Side-chain changes in a minibinder against Streptococcus RelE

The target was the addiction module toxin RelE from Streptococcus.

Target sequence: MDYKEQDGLKRYRLEISDTVLKKLADIELYIAENYSKISAKNKVTEIFDALSGLEIFPHGGFSIDERFGVRLDDTWETRGVPLKKDYLALYLIDENNSVVVVTDLFSTKSDYIKALKKD

Starting binder sequence: MNRLGRRIRRRLRRELRELHRAAEAGGVEPLTGEQEREQDRAVDRVSEVLGELDEEEAEHMVKAMIADLAENPQNIFQNFLILVRIIVPILV

Structure prediction before any mutation:
């Protein structure tokens, strides 16, 4: 219904890196082993649904490179968007090809800033 | 709604008013009263959600929303509603 009225905003193709897919699998396994399989699937689904918003609003994420004083990619500025207060998704925007590539995923409870600077 | 949320609400109302005024000067029809009320409700909702973010992250997101809306003056109202529907599930 509302999808047919979304004309006018640029739409990007979303690519999710193998790194992120493996991290999502690890998240699913952890929750399934420590809580329930239903909770695990629900969490992963919530993360994928949130990432799909980047197909339309990739510019909403802040600059990781600028905020943390790093250069994670040689070509593209790395952006970050908080997901559900639990995670920080990192991604790149290729404007020429209209592609968003999700490159990494961190728990906000982890020391991800140290990981970012370990270049 | 906390202080950051109230500040975002004021900024969004101001920025949207400016965008609509520029679009109307270019020939776009003004919003109806019903559309204005719907837009105000969406402003309240997204401001509440953005108010829970770190201030710099929230301000960046508002700036990005306004920039995207400015690119399509004919569709400011519809595109703003779309962006709000996208932002809330990302953050909440």
């Amino acid at each position: 219904m509302d999808y047919k009225e979304q004309d006018g905003l640029k739409r990007y193709r979303l690519e999710i890196s193998d790194t992120v897919l493996k991290k999502l699998a690890d998240i699913e396994l952890y929750i399934a082993e420590n809580y329930s399989k239903i909770s695990a699937k629900n969490k992963v689904t919530e993360i994928f649904d949130a990432l799909s918003g980047l197909e339309i609003f990739p510019h909403g994420g802040f600059s990781i490179d600028e905020r943390f004083g790093v250069r994670l990619d040689d070509t593209w500025e790395t952006r970050g968007v908080p997901l559900k207060k639990d995670y920080l998704a990192l991604y790149l925007i290729d404007e020429n090809n209209s592609v968003v590539v999700v490159t990494d995923l961190f728990s906000t409870k982890s020391d991800y800033i140290k990981a970012l600077k370990k270049d | 709604m906390n202080r950051l949320g109230r500040r975002i609400r004021r900024r969004l109302r101001r920025e949207l008013r400016e965008l609509h005024r520029a679009a109307e000067a270019g020939g776009v029809e003004p919003l109806t009263g019903e559309q204005e009320r719907e837009q105000d409700r969406a402003v309240d909702r997204v401001s509440e959600v953005l108010g829970e973010l770190d201030e710099e992250e929230a301000e960046h997101m508002v700036k990005a929303m306004i920039a995207d809306l400015a690119e399509n003056p004919q569709n400011i109202f519809q595109n703003f509603l779309i962006l709000v529907r996208i932002i809330v599930p990302i953050l909440v």

The structures and binding effects described here, however plausible, were computed rather than measured.

In the first trial, E57K, N72H and I86S were introduced into the starting binder and produced a large predicted loss in binding. Binder E57, in helix 3, had formed a salt bridge with target R67, and lysine put a positive charge beside that arginine. In helix 4, serine at 86 still met target I56 but no longer reached G53, while histidine at loop position 72 kept the hydrogen bond to the target's G8 backbone. Charge repulsion and reduced nonpolar contact were both plausible causes, and the starting design remained the running best.

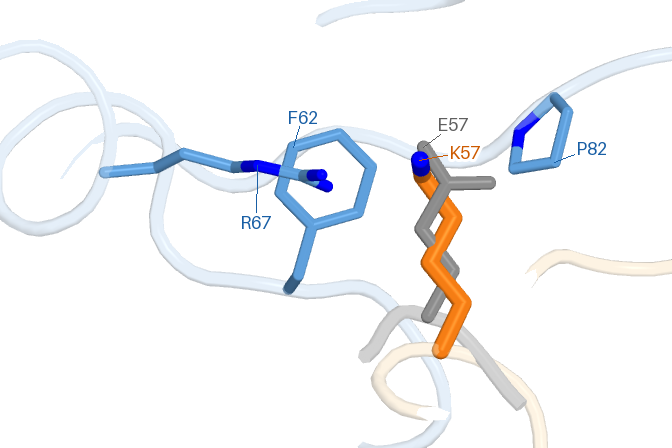
Binder change E57K near target F62, R67 and P82, with the old side chain gray, the new one orange and target residues blue. The close-ups each come from a single predicted structure, whose polar contacts are dashed; some don't hold up in repeat predictions, and the text doesn't count them.

For H60S, N79D and I86V, the predicted outcome was a gain of affinity. Serine at 60, in helix 3, gave up most of the histidine's contacts but kept a hydrogen bond to the target's G61 backbone. Aspartate at 79, in helix 4, added one to the target's G8 backbone, despite lying near the like charge of target D7. Valine at 86 preserved the contacts with target G53 and I56. No change could be credited alone, and all three were carried into the new running best.

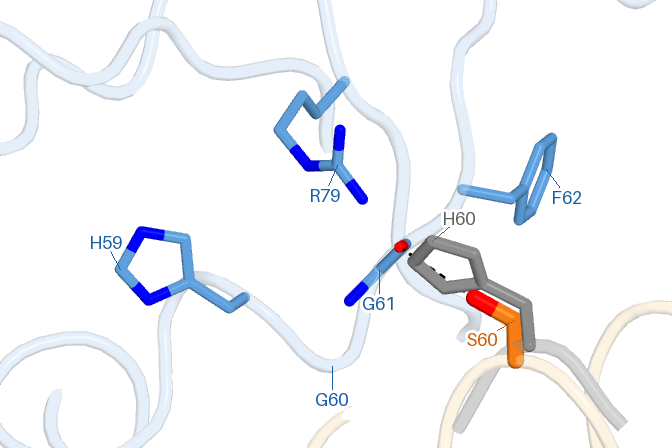
Binder change H60S with target H59, G60, G61, F62 and R79.

Given M65I and I82T, binding was expected to improve. Isoleucine at 65, in helix 3, rested against target F57 as methionine had. Threonine at 82, in helix 4, retained contact with target D7, L9 and I56 and added a hydrogen bond to D7. With both a hydroxyl and a methyl group, threonine seemed suited to this partly polar, partly nonpolar site, although its contribution was not isolated. Both changes were carried forward.

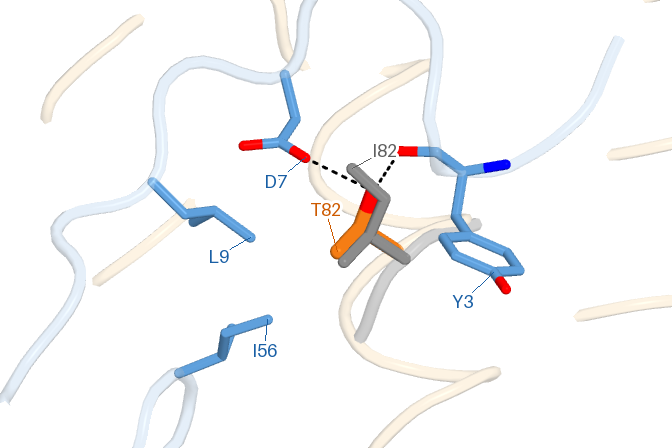
Binder change I82T with target Y3, D7, L9 and I56.

Next to be evaluated were D68L, L83M and R85K, and the result was a looser predicted binder than the running best. Leucine at 68, in helix 3, settled against target L9 and F57, which aspartate had only grazed. In helix 4, however, methionine at 83 lost the leucine's contact with target L9, and neither residue at 85 engaged the target steadily. Binder M61 also parted from target F57. The new contacts apparently did not offset these losses, and the changes were discarded.

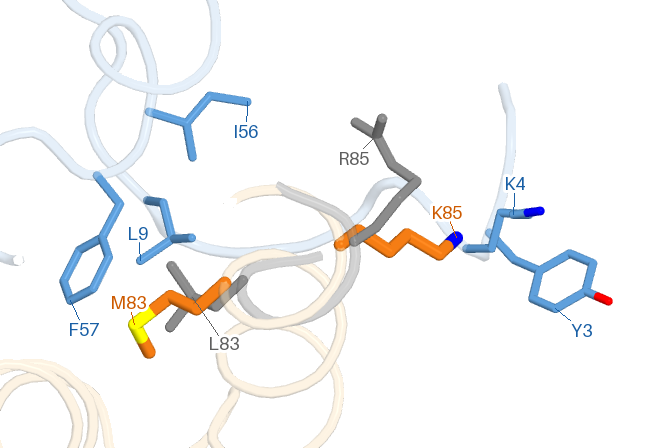
Binder changes L83M and R85K with target Y3, K4, L9, I56 and F57.

The predicted outcome of I65K, N72H and R85K was a large loss of binding. The variant could not be placed reliably on the target, so its contacts were unknown. Beforehand, binder I65 had touched target F57, whereas N72 had made only marginal contact and R85 none that persisted. A charged lysine beside the aromatic ring was therefore a reasonable suspect, though an unproven one. The running best stood.

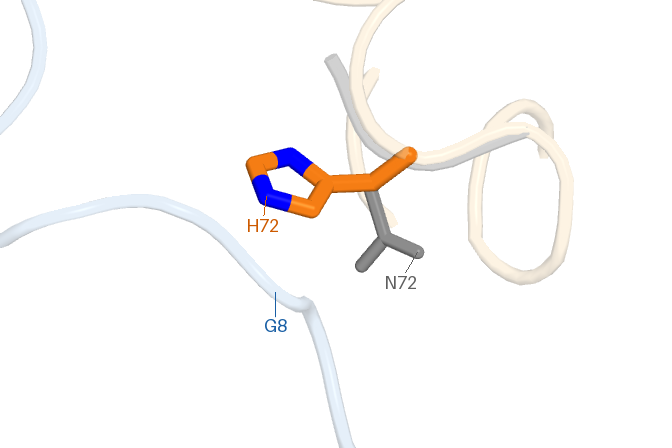
Binder change N72H near target G8, with the variant laid onto the earlier design's pose.

Following L83Y, the modelled complex was much less stable. Binder L83 had spanned target L9 and F57, but tyrosine, like methionine earlier, reached only F57. In the adjacent helix, binder S60 lost its hydrogen bonds to the target backbone, and binder M61 lost contact with F57. This single change suggested that the site required the compact, branched shape of leucine, and that a misfit could disturb neighboring contacts. Leucine was retained.

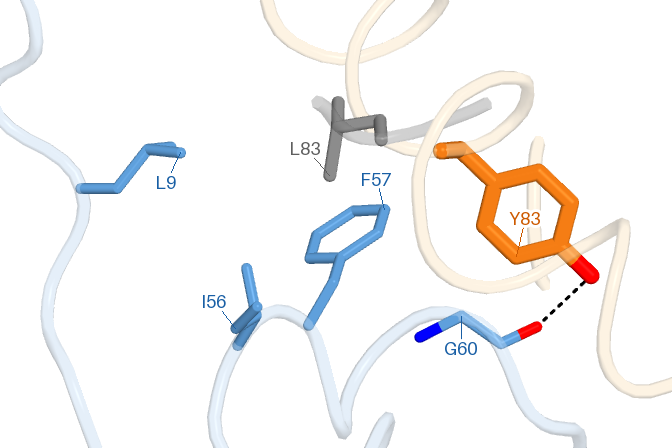
Binder change L83Y with target L9, I56, F57 and G60.

Introduced into the running best, R85E produced no net change in predicted binding. Neither arginine nor glutamate at this helix 4 position held a lasting contact with the target. Tolerance of a full charge reversal implied that R85K had probably contributed little to the earlier losses. The change was not kept.

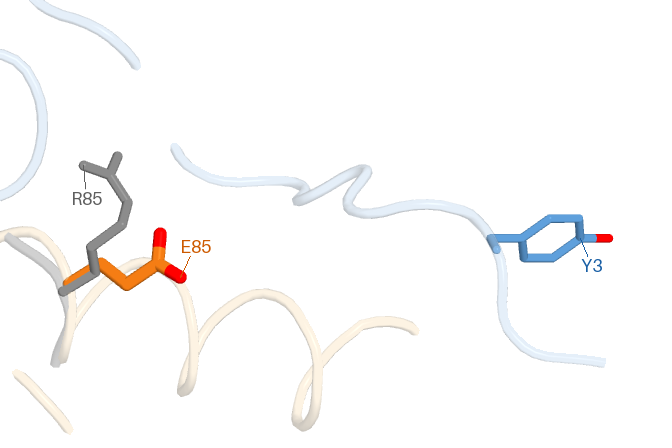
Binder change R85E near target Y3.

For T82S and L91F, the prediction was a large loss of affinity. Serine at 82 kept the hydrogen bond to target D7 but, lacking threonine's methyl group, no longer touched target L9 or I56. Phenylalanine at 91, at the end of helix 4, met target P82 as leucine had, while binder I90 drew away from target G53. Either the missing methyl or the bulkier ring could have been responsible, and neither change was adopted.

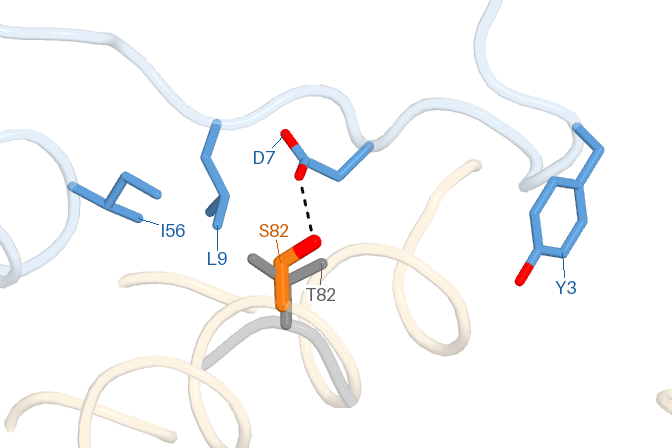
Binder change T82S with target Y3, D7, L9 and I56.

Given E57W, N75K and D79R, binding was expected to be greatly diminished. Tryptophan at 57 gained contact with target V81 and P82 but forfeited the salt bridge to R67. Arginine at 79 formed hydrogen bonds to the target backbone yet lay near the positive charge of target R11, and lysine at loop position 75 scarcely reached the target. Binder D68 and E71 gained salt bridges to target R11, while binder S60 lost its hydrogen bonds. The many new contacts seemingly did not replace the old ones, and the running best was unchanged.

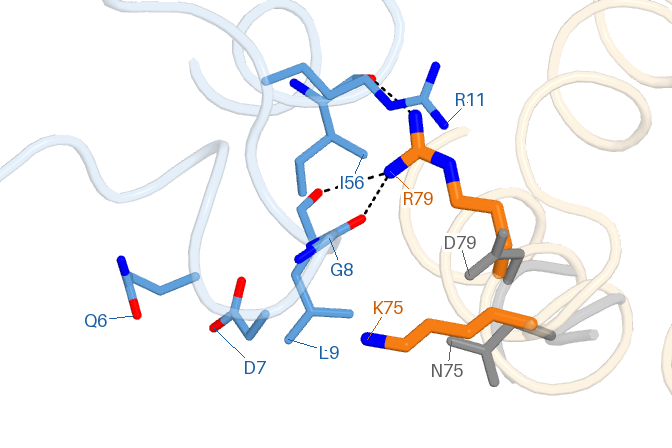
Binder changes D79R and N75K with target Q6, D7, G8, L9, R11 and I56.

When M61R, A64S and L91A were evaluated, the resulting binder was predicted to be far looser than the running best. No dependable bound arrangement emerged. Binder M61 and A64, in helix 3, had both lain against target F57, and binder L91 against target P82. Making the first two polar and shortening the third probably weakened nonpolar contact in both regions, but the effects could not be separated. All three were set aside.

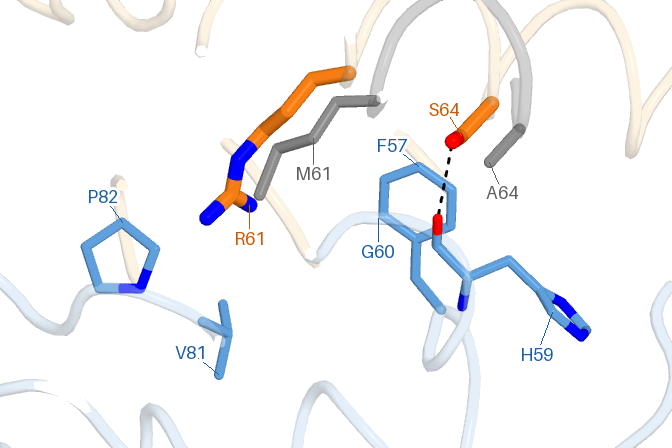
Binder changes M61R and A64S with target F57, H59, G60, V81 and P82.

The predicted outcome of I87M was a loss of binding. Methionine at this helix 4 position still touched target F57, but binder M61 no longer did, and binder S60 lost contact with target F62 and the G60 backbone. The longer, more flexible side chain may have unsettled the cluster around F57, so hydrophobicity alone appeared insufficient. Isoleucine stayed.

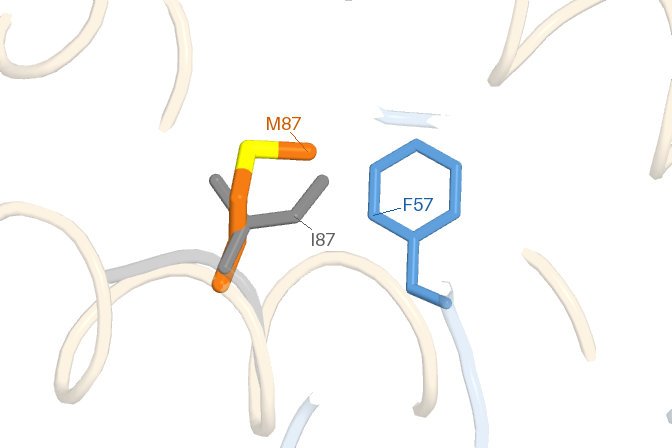
Binder change I87M with target F57.

Following M61Y, the computed complex was much less stable. Tyrosine kept the methionine's contacts with target F57 and G60 and added G61. However, binder S60 again lost target F62 and the G60 backbone, and binder L91 separated from target P82. A rigid ring was probably too bulky against this glycine-rich surface, where the target backbone lay close to the binder. Methionine was retained.

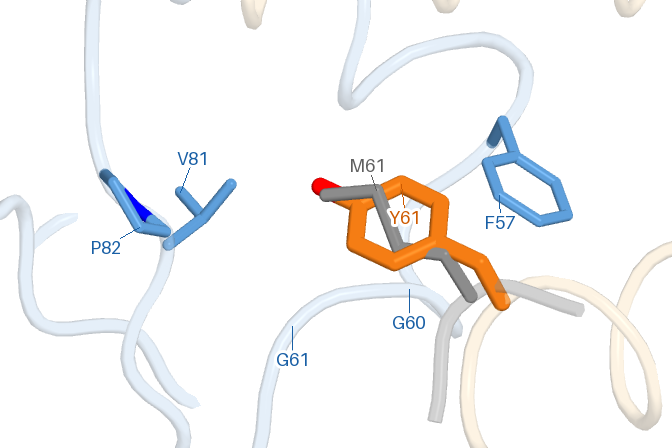
Binder change M61Y with target F57, G60, G61, V81 and P82.

Introduced together, E38Q, A64L and D79Q produced a large predicted loss in binding, with no trustworthy placement on the target. Binder E38, in helix 2, had made no stable contact. Binder A64 had fitted against target F57 and H59, where leucine may have lacked room, and D79 had bonded to the target's G8 backbone. Crowding at 64 was a plausible explanation, but a cost at 79 could not be excluded. The running best stood.

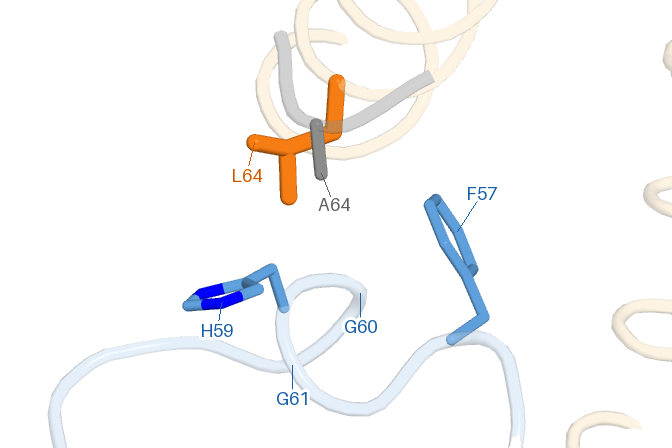
Binder change A64L with target F57, H59, G60 and G61.

For P89N, the predicted outcome was a gain of affinity. Binder P89, late in helix 4, had bonded to target K84 through its backbone. Asparagine kept that interaction and added a further hydrogen bond to K84. Binder I90 also gained contact with target V81, and binder L91 formed a backbone hydrogen bond with target K85. Removing the proline ring, while supplying a polar amide, probably let the binder's end lie more closely along this target segment. The change was carried forward.

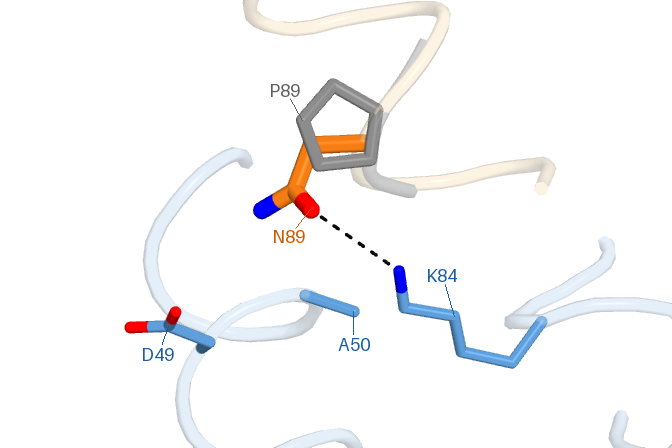
Binder change P89N with target D49, A50 and K84.

Given D68N, binding was expected to be essentially unaltered. Binder D68 had only brushed target L9, I56, F57 and H59. The neutral asparagine made firmer contact with L9, and binder N89 gained a hydrogen bond to the target's D49 backbone. These additions did not explain the lack of benefit, and aspartate was kept.

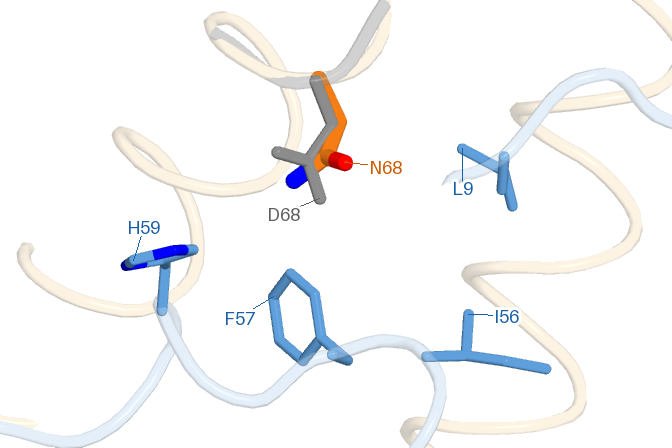
Binder change D68N with target L9, I56, F57 and H59.

With E29K, the binder was predicted to be about as tight as the running best. This loop position made no sustained target contact with either charge, which probably accounted for its tolerance. The change was not adopted.

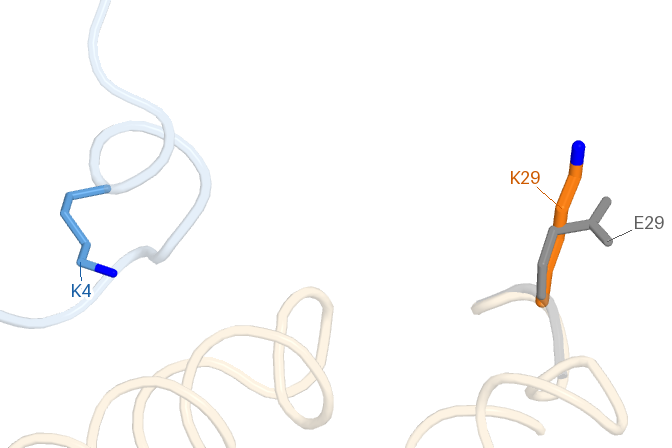
Binder change E29K near target K4.

The best design overall thus carried H60S, M65I, N79D, I82T, I86V and P89N, and was predicted to bind far better than the starting design, with a confidently modelled interface.

Final binder sequence: MNRLGRRIRRRLRRELRELHRAAEAGGVEPLTGEQEREQDRAVDRVSEVLGELDEEEAESMVKAIIADLAENPQNIFQDFLTLVRVIVNILV

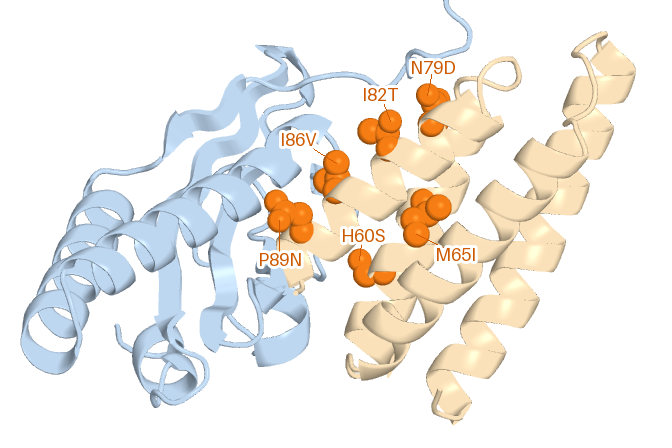
The whole final complex, with the target pale blue, the binder pale orange and side chains that differ from the start shown as orange spheres.

The predictions favored a closely fitted nonpolar cluster around target F57, supplied by binder M61, A64, I65, L83 and I87. L83 also reached target L9, while V86 covered target G53 and I56. Shape mattered here: tyrosine at 61 or 83 and methionine at 87 each lowered predicted binding alone. Variants with positive charges in this cluster, or with A64 replaced, also fared badly, although they carried other changes.

Around that center, the favored binder placed acidic D54, E56 and E57 by target R67, a small serine at 60 against the target's G60 and G61 backbone, aspartate at 79 by the G8 backbone, and threonine at 82 between target D7 and L9. At its end, asparagine at 89 was preferred to proline beside target K84, with nonpolar I90 and L91 against target V81 and P82. Charge at binder positions 29, 68 and 85 mattered little. The predictions argued chiefly against extra bulk near target F57, loss of the salt bridge from binder 57, and new contacts made at the expense of established ones.